# Editing a minibinder against a Bacteroidales Immunity protein 12 domain-containing protein

Target sequence: MEFTLNIVYGGELNASKALSPFVRNMRKIIKDTFTSFENEAVTMFKVTLFFDGDISSYYNGTGIYQPRYYNVKKEYVVSFCIDRTQWTGNKEKDLNYFIFTITSLMIKNGDLILNKLAKYKYAFDINSYKHCVDICSKKMNDIVNEI

Starting binder: DLDEKRNALDVLIDLVAIGRLRDVSPEDERDFRRLVEDYDRLIEKDPTEEELEEFVRKNEDVVDRVLAYLKENYGYE

The predicted pose of the binder on its target:
Amino acid sequence: MEFTLNIVYGGELNASKALSPFVRNMRKIIKDTFTSFENEAVTMFKVTLFFDGDISSYYNGTGIYQPRYYNVKKEYVVSFCIDRTQWTGNKEKDLNYFIFTITSLMIKNGDLILNKLAKYKYAFDINSYKHCVDICSKKMNDIVNEI
Amino acid sequence: DLDEKRNALDVLIDLVAIGRLRDVSPEDERDFRRLVEDYDRLIEKDPTEEELEEFVRKNEDVVDRVLAYLKENYGYE
Repeated sequence: MEFTLNIVYGGELNASKALSPFVRNMRKIIKDTFTSFENEAVTMFKVTLFFDGDISSYYNGTGIYQPRYYNVKKEYVVSFCIDRTQWTGNKEKDLNYFIFTITSLMIKNGDLILNKLAKYKYAFDINSYKHCVDICSKKMNDIVNEI
Repeated sequence: DLDEKRNALDVLIDLVAIGRLRDVSPEDERDFRRLVEDYDRLIEKDPTEEELEEFVRKNEDVVDRVLAYLKENYGYE
């Protein structure tokens, strides 16, 4: 399954610049891990990540928006929100918050994927999906611990 | 090109749903909200790829403004 992550930053770019190297590694980890995830329903999984205090604080951690499934292209599209106002300036603490939040949203998203696929009767192994998310979490934490 | 424009529509849908269209003109806000409503109706009908492409082409002027807006105001990449 192909995985794509788009990021939408708020108006203040300094936090965005600090995250950019980690986000590049995170994209690679998630993409590489989900390459081995086989399913008939989804060929492309698109995530838009909102990293913006104005957006994230408004929703108080609901965090997942507008899951859509395009059956013709077999594309699943969803948006995640991460509250940039939780950024403390401590690199390790901030990256741990970022990893925990993305991981939690990916897990919660599993039930939303099943709901979107229900009318097409596609098989989707939710346990294998969650296992891939756990692998991604461990690899991302290893990067933070190396720093 | 069409994939980039469709991705921009997906982001716009979220911004409208959140109620956080910031730094947008009254004209652009009206056009963006209408575009979202029309796209949502199209998606609910499980459209063909040709129908999706036709929607983007028919609305290309507004979609191009959406893409420019996202790049300018949200650092869209």

Every structure and effect described here was computed rather than measured.

## Helix 1 and the loop that follows it

The first step was I18M in binder helix 1, where I18 had no assignable contacts because the starting binder could not be placed reliably on the target. The edit was evaluated for its predicted effect on binding, and the call was neutral. M18 lay against target F50, Y58 and Y59, but these contacts did not explain the lack of gain. The parent sequence, meaning the best design so far, stayed unchanged.

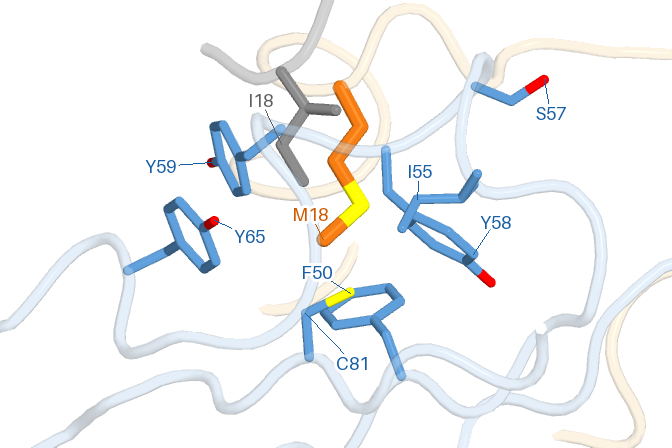
I18M near target F50, Y58, Y59 and Y65, with the old side chain gray, the new one orange and target residues blue. Only one of the repeated predictions is pictured each time, with dashes for its possible hydrogen bonds; the text follows the consensus of the predictions, so the two can differ.

N7Q lengthened a helix 1 amide that had no established partner. Our calculations indicated that it was neutral toward complex formation. Q7 only grazed target N6, probably too lightly to matter.

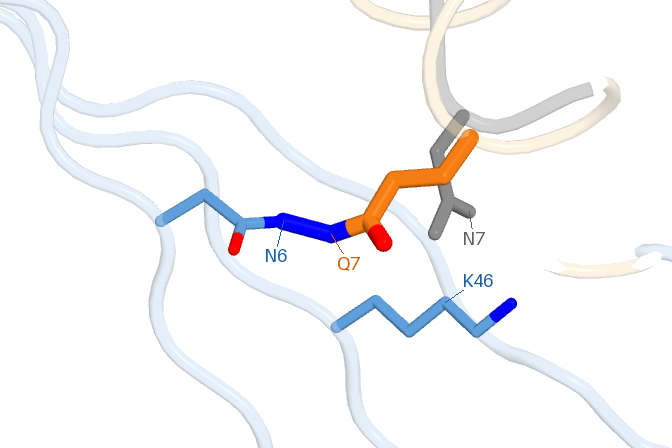
N7Q with target N6 and K46.

R20E reversed a charge in the loop after helix 1, where the contacts of R20 were unknown. Versus the parent sequence, it was predicted to bind about equally well. The binder's position remained uncertain.

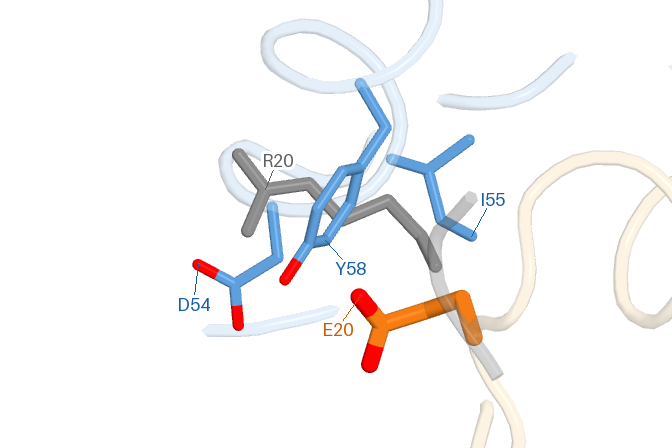
R20E with target D54, I55 and Y58.

L15M replaced a helix 1 leucine, also without defined contacts, with a more flexible hydrophobic residue. The modelled interface became neither stronger nor weaker, and no dependable arrangement emerged.

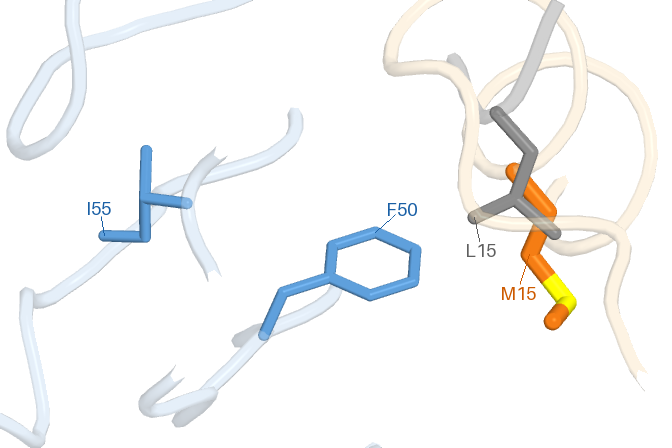
L15M beside target F50 and I55.

L15Y put an aromatic ring at the same position. Applied to this binder, it was predicted to be neutral for binding. The added bulk apparently did not anchor the helix.

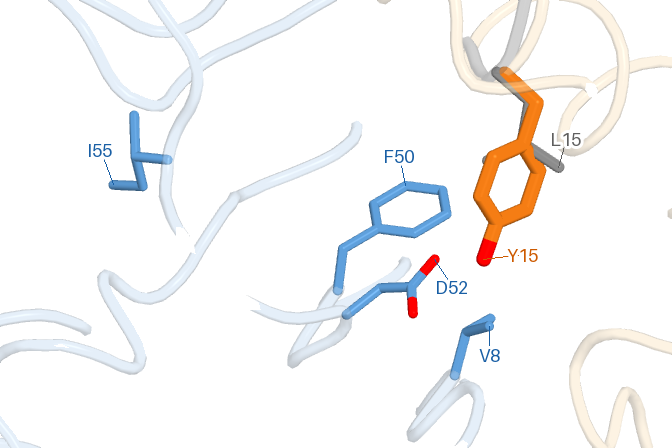
L15Y with target V8, F50, D52 and I55.

## Helices 2 and 3

Y39I exchanged a helix 2 tyrosine of unknown contacts for a smaller, branched residue. The computed call on binding was neutral. I39 made no consistent contact with the target, which may be why.

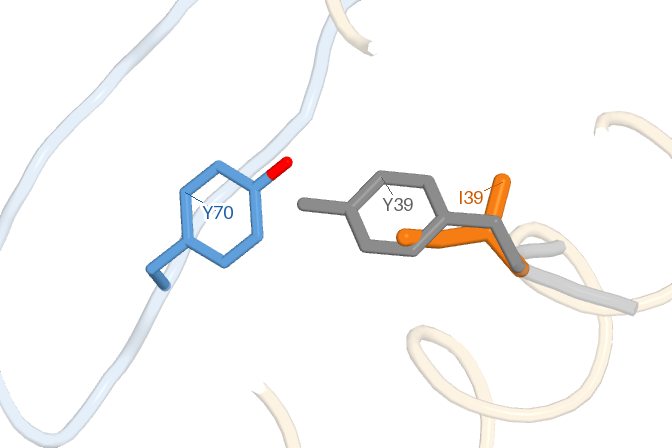
Y39I with target Y70.

E49Q removed a negative charge from helix 3, where E49 had no identifiable partner. Calculations indicated no appreciable effect on complex formation, and the binding geometry stayed unresolved.

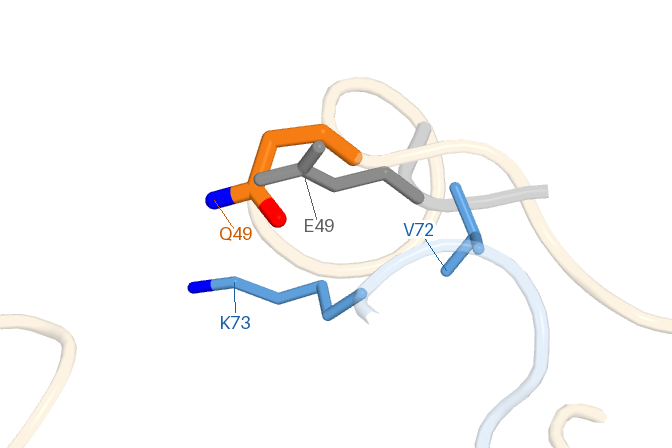
E49Q near target V72 and K73.

## Polar positions in helix 1 and the loops

R20N, again made on the unplaced starting binder, swapped the loop arginine for a short amide. It was expected to bind about as well as the parent sequence, and it yielded no trustworthy contacts.

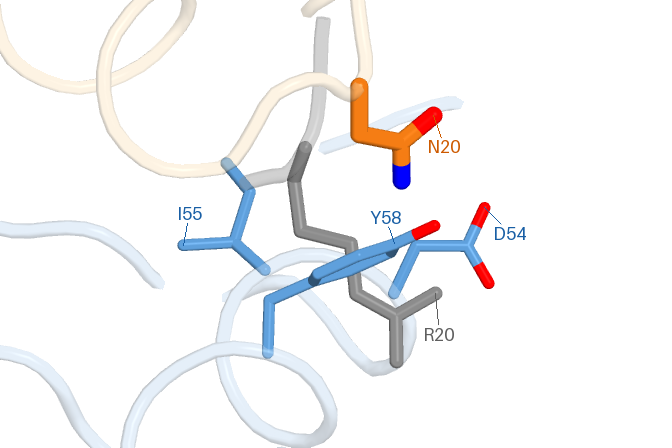
R20N with target D54, I55 and Y58.

R22N made the same swap further along the loop, at another arginine without known partners. The predicted interface was no stronger or weaker, and its location remained in doubt.

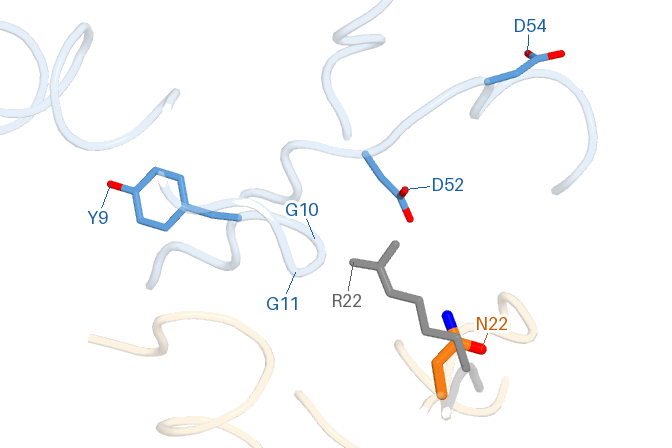
R22N with target Y9, G10, D52 and D54.

R6M replaced a helix 1 arginine, whose contacts were likewise undefined, with an uncharged chain. It was predicted to be neutral for binding and left the binder without a settled position.

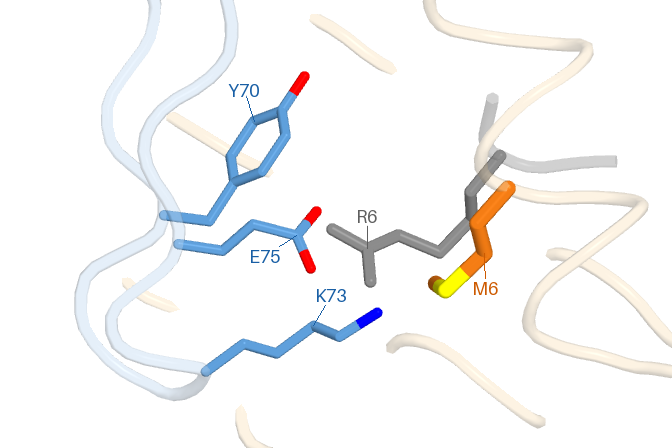
R6M near target Y70, K73 and E75.

R20K kept the positive charge at position 20 but changed the group carrying it. The predicted effect on binding was again neutral. Acid, amide and amine had all left the complex unresolved, suggesting that this position was not what limited the starting binder.

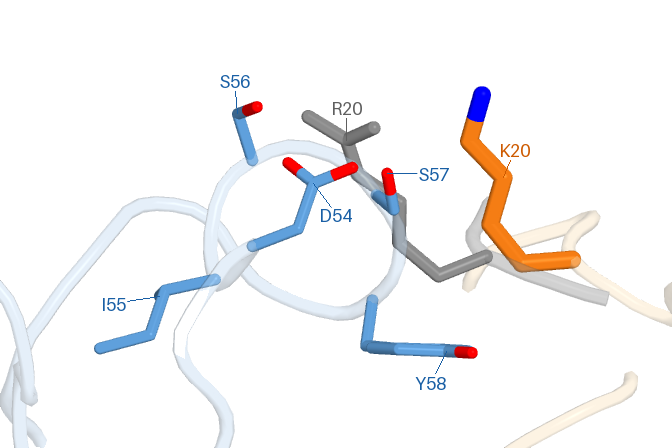
R20K with target D54, I55 and Y58.

N7D turned the unplaced helix 1 amide into an acid of similar size. Our calculations indicated that it neither favored nor disfavored complex formation. No reliable contacts could be read for D7.

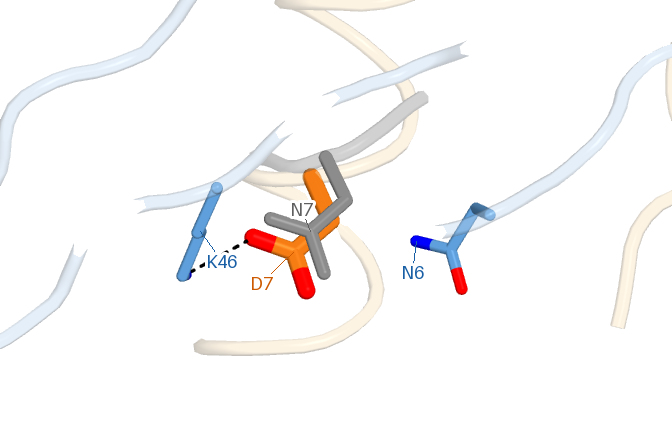
N7D beside target N6 and K46.

D46I put a hydrophobic residue in the loop between helices 2 and 3, where the partners of D46 were undetermined. Versus the parent sequence, it was predicted to bind worse and was dropped. There were no dependable contacts to explain this, although aspartate often supports turns that isoleucine suits poorly.

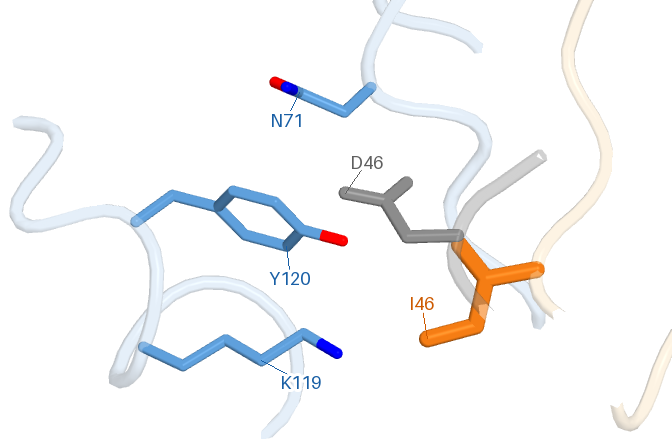
D46I with target N71, K119 and Y120.

## Helix 1 and the target's aromatic patch

I13L moved the branch point of a helix 1 side chain that had no defined contacts in the starting binder. Under this edit the modelled interface became stronger, and L13 entered the parent sequence. The binder now had a defined position, yet L13 only brushed target R68. So light a contact hardly explained the gain; leucine's greater preference for helices may have helped present its neighbors to the target.

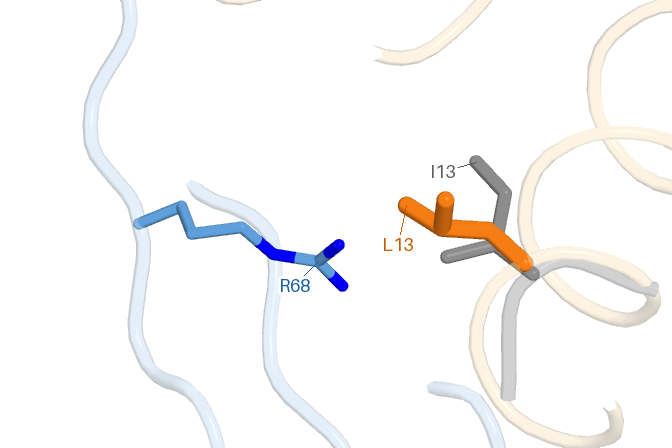
I13L near target R68, with the old binder overlaid on the new pose.

D14Y replaced the next residue in helix 1, an aspartate that rested on target F50, formed a salt bridge with R68 and hydrogen-bonded to S79. The edit was predicted to be detrimental to binding, so D14 stayed. With Y14 the binder could no longer be placed reliably. A bulky, uncharged ring cannot form that salt bridge, and probably fitted poorly where the small acid had sat.

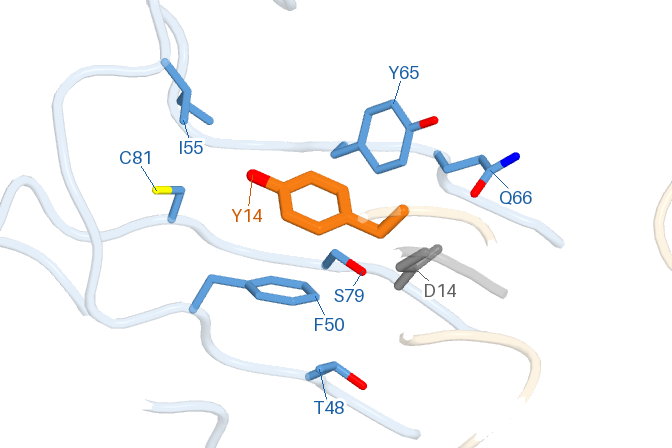
D14Y with target T48, F50, Y65 and S79.

I18M was then tried on the parent sequence carrying L13, in which I18 lay against target I55 and Y58. The computed call on binding was favorable, and the edit was carried forward. M18 nestled among target F50, Y58, Y59 and Y65, with a backbone hydrogen bond to Y58, while binder N7 gained a hydrogen bond to target N6. Flexible, sulfur-containing methionine likely suited this cluster of rings. Since the same edit had been neutral in the starting binder, its benefit seemed to depend on L13.

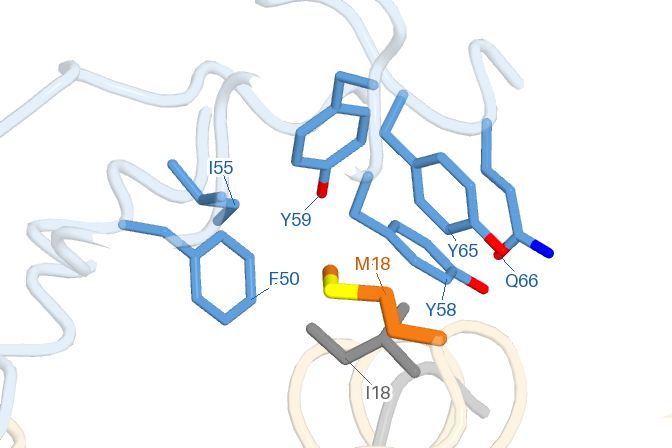
I18M with target F50, I55, Y58, Y59 and Y65.

## The C-terminal tail

Y74Q edited the binder's tail, where Y74 pressed against target V8 and shared a backbone-to-backbone hydrogen bond with target Y9. Our calculations indicated that it favored complex formation, and it joined the parent sequence. The backbone of Q74 bonded to that of target G10, and binder G75 paired in the same way with target Y9. Elsewhere, binder V11 shifted from target V8 to N6, binder N7 lost its bond to target N6, and binder M18 lost contact with target Y59. Removing the ring may have let the tail align better with the target's backbone.

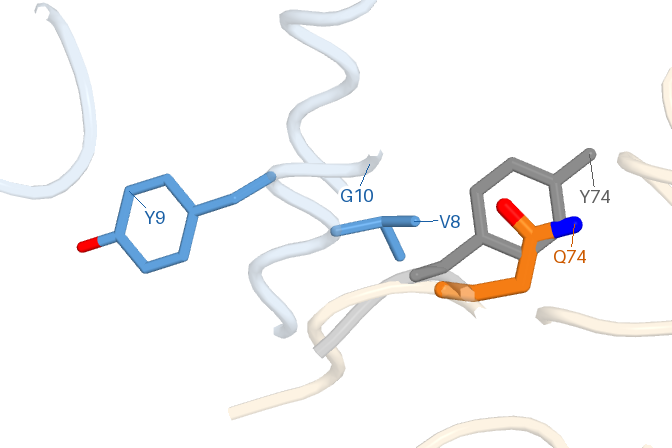
Y74Q beside target V8, Y9 and G10.

Q74N shortened this glutamine, whose contact was the backbone bond to target G10. Versus the parent sequence, it was predicted to bind worse, and Q74 was retained. N74 leaned on target V8 and made backbone bonds with Y9 and G10, but binder G75 lost its bond to target Y9 and binder V11 left target N6. Both tyrosine and asparagine touched V8 and lacked the G75 pairing, so the alignment of the whole tail probably mattered more than the contacts of position 74 itself.

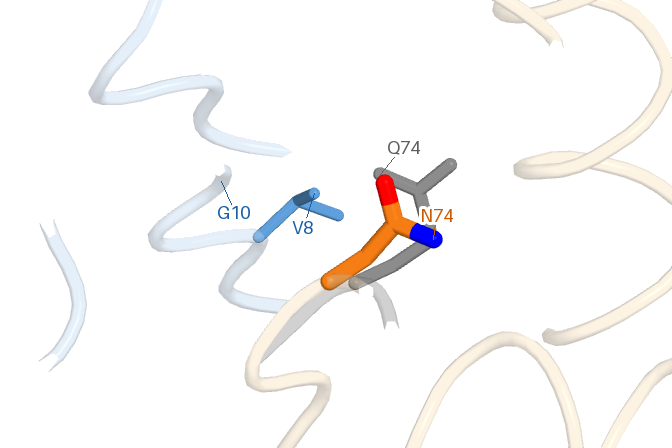
Q74N with target V8 and G10.

## Helix 2 and the target's strands

I43R placed a long, positively charged residue in helix 2, where I43 sat against target Y70. The modelled interface became stronger, and the edit was kept. R43 preserved the Y70 contact and added a salt bridge to target E75, although it also came near the positive charge of target K46. Arginine's long chain likely maintained the packing while the salt bridge outweighed that repulsion.

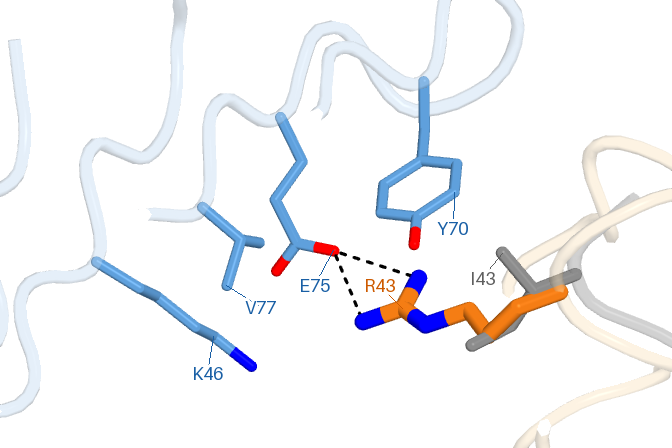
I43R with target K46, Y70, E75 and V77.

## The interface as a whole

The best design combined I13L, I18M, I43R and Y74Q. It was predicted to bind far better than the starting binder, with a confidently modelled interface.

Final binder: DLDEKRNALDVLLDLVAMGRLRDVSPEDERDFRRLVEDYDRLREKDPTEEELEEFVRKNEDVVDRVLAYLKENQGYE

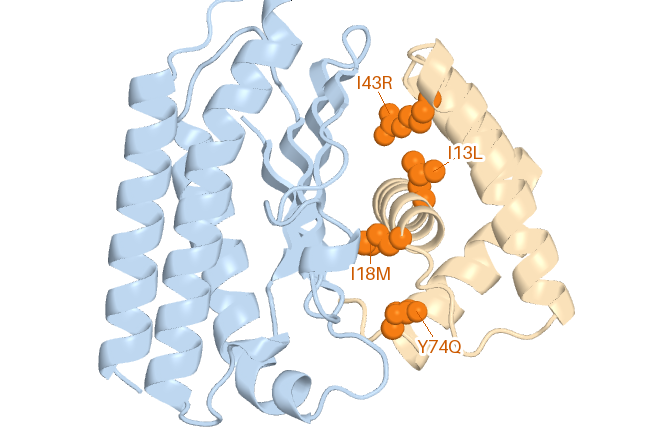
The final complex, with the target pale blue, the binder pale orange and the side chains that differ from the start as orange spheres.

Along helix 1, the predictions favored hydrophobic residues against the target's aromatic patch, flanked by acids facing its basic residues. In the final model, binder M18 contacted target F50, Y59 and Y65, supported by binder L15 and A17, while binder V11 rested on target N6 and T48. Binder D14 engaged target R68 and S79, and binder N7 and D10 met target K46. Leucine was preferred to isoleucine at position 13, probably for an indirect reason.

From helix 2 into helix 3, the predictions favored complementary charges on side chains that could also pack, with binder R43 against target Y70 and E75. Binder D46 hydrogen-bonded to the backbone of target N71 and V72. Salt bridges also joined binder E49 to target K73 and, after helix 1, binder R20 to target D52. Positions 20 and 49 were edited only before the binder had a defined position, so those neutral results did not show them to be dispensable.

In the tail, the predictions favored glutamine at position 74, with binder Q74, G75 and E77 pairing along the target's backbone at I7, Y9 and G10. They disfavored tyrosine or asparagine at 74, tyrosine in place of the small acid at 14 and, in the starting binder, isoleucine in place of the loop aspartate at 46.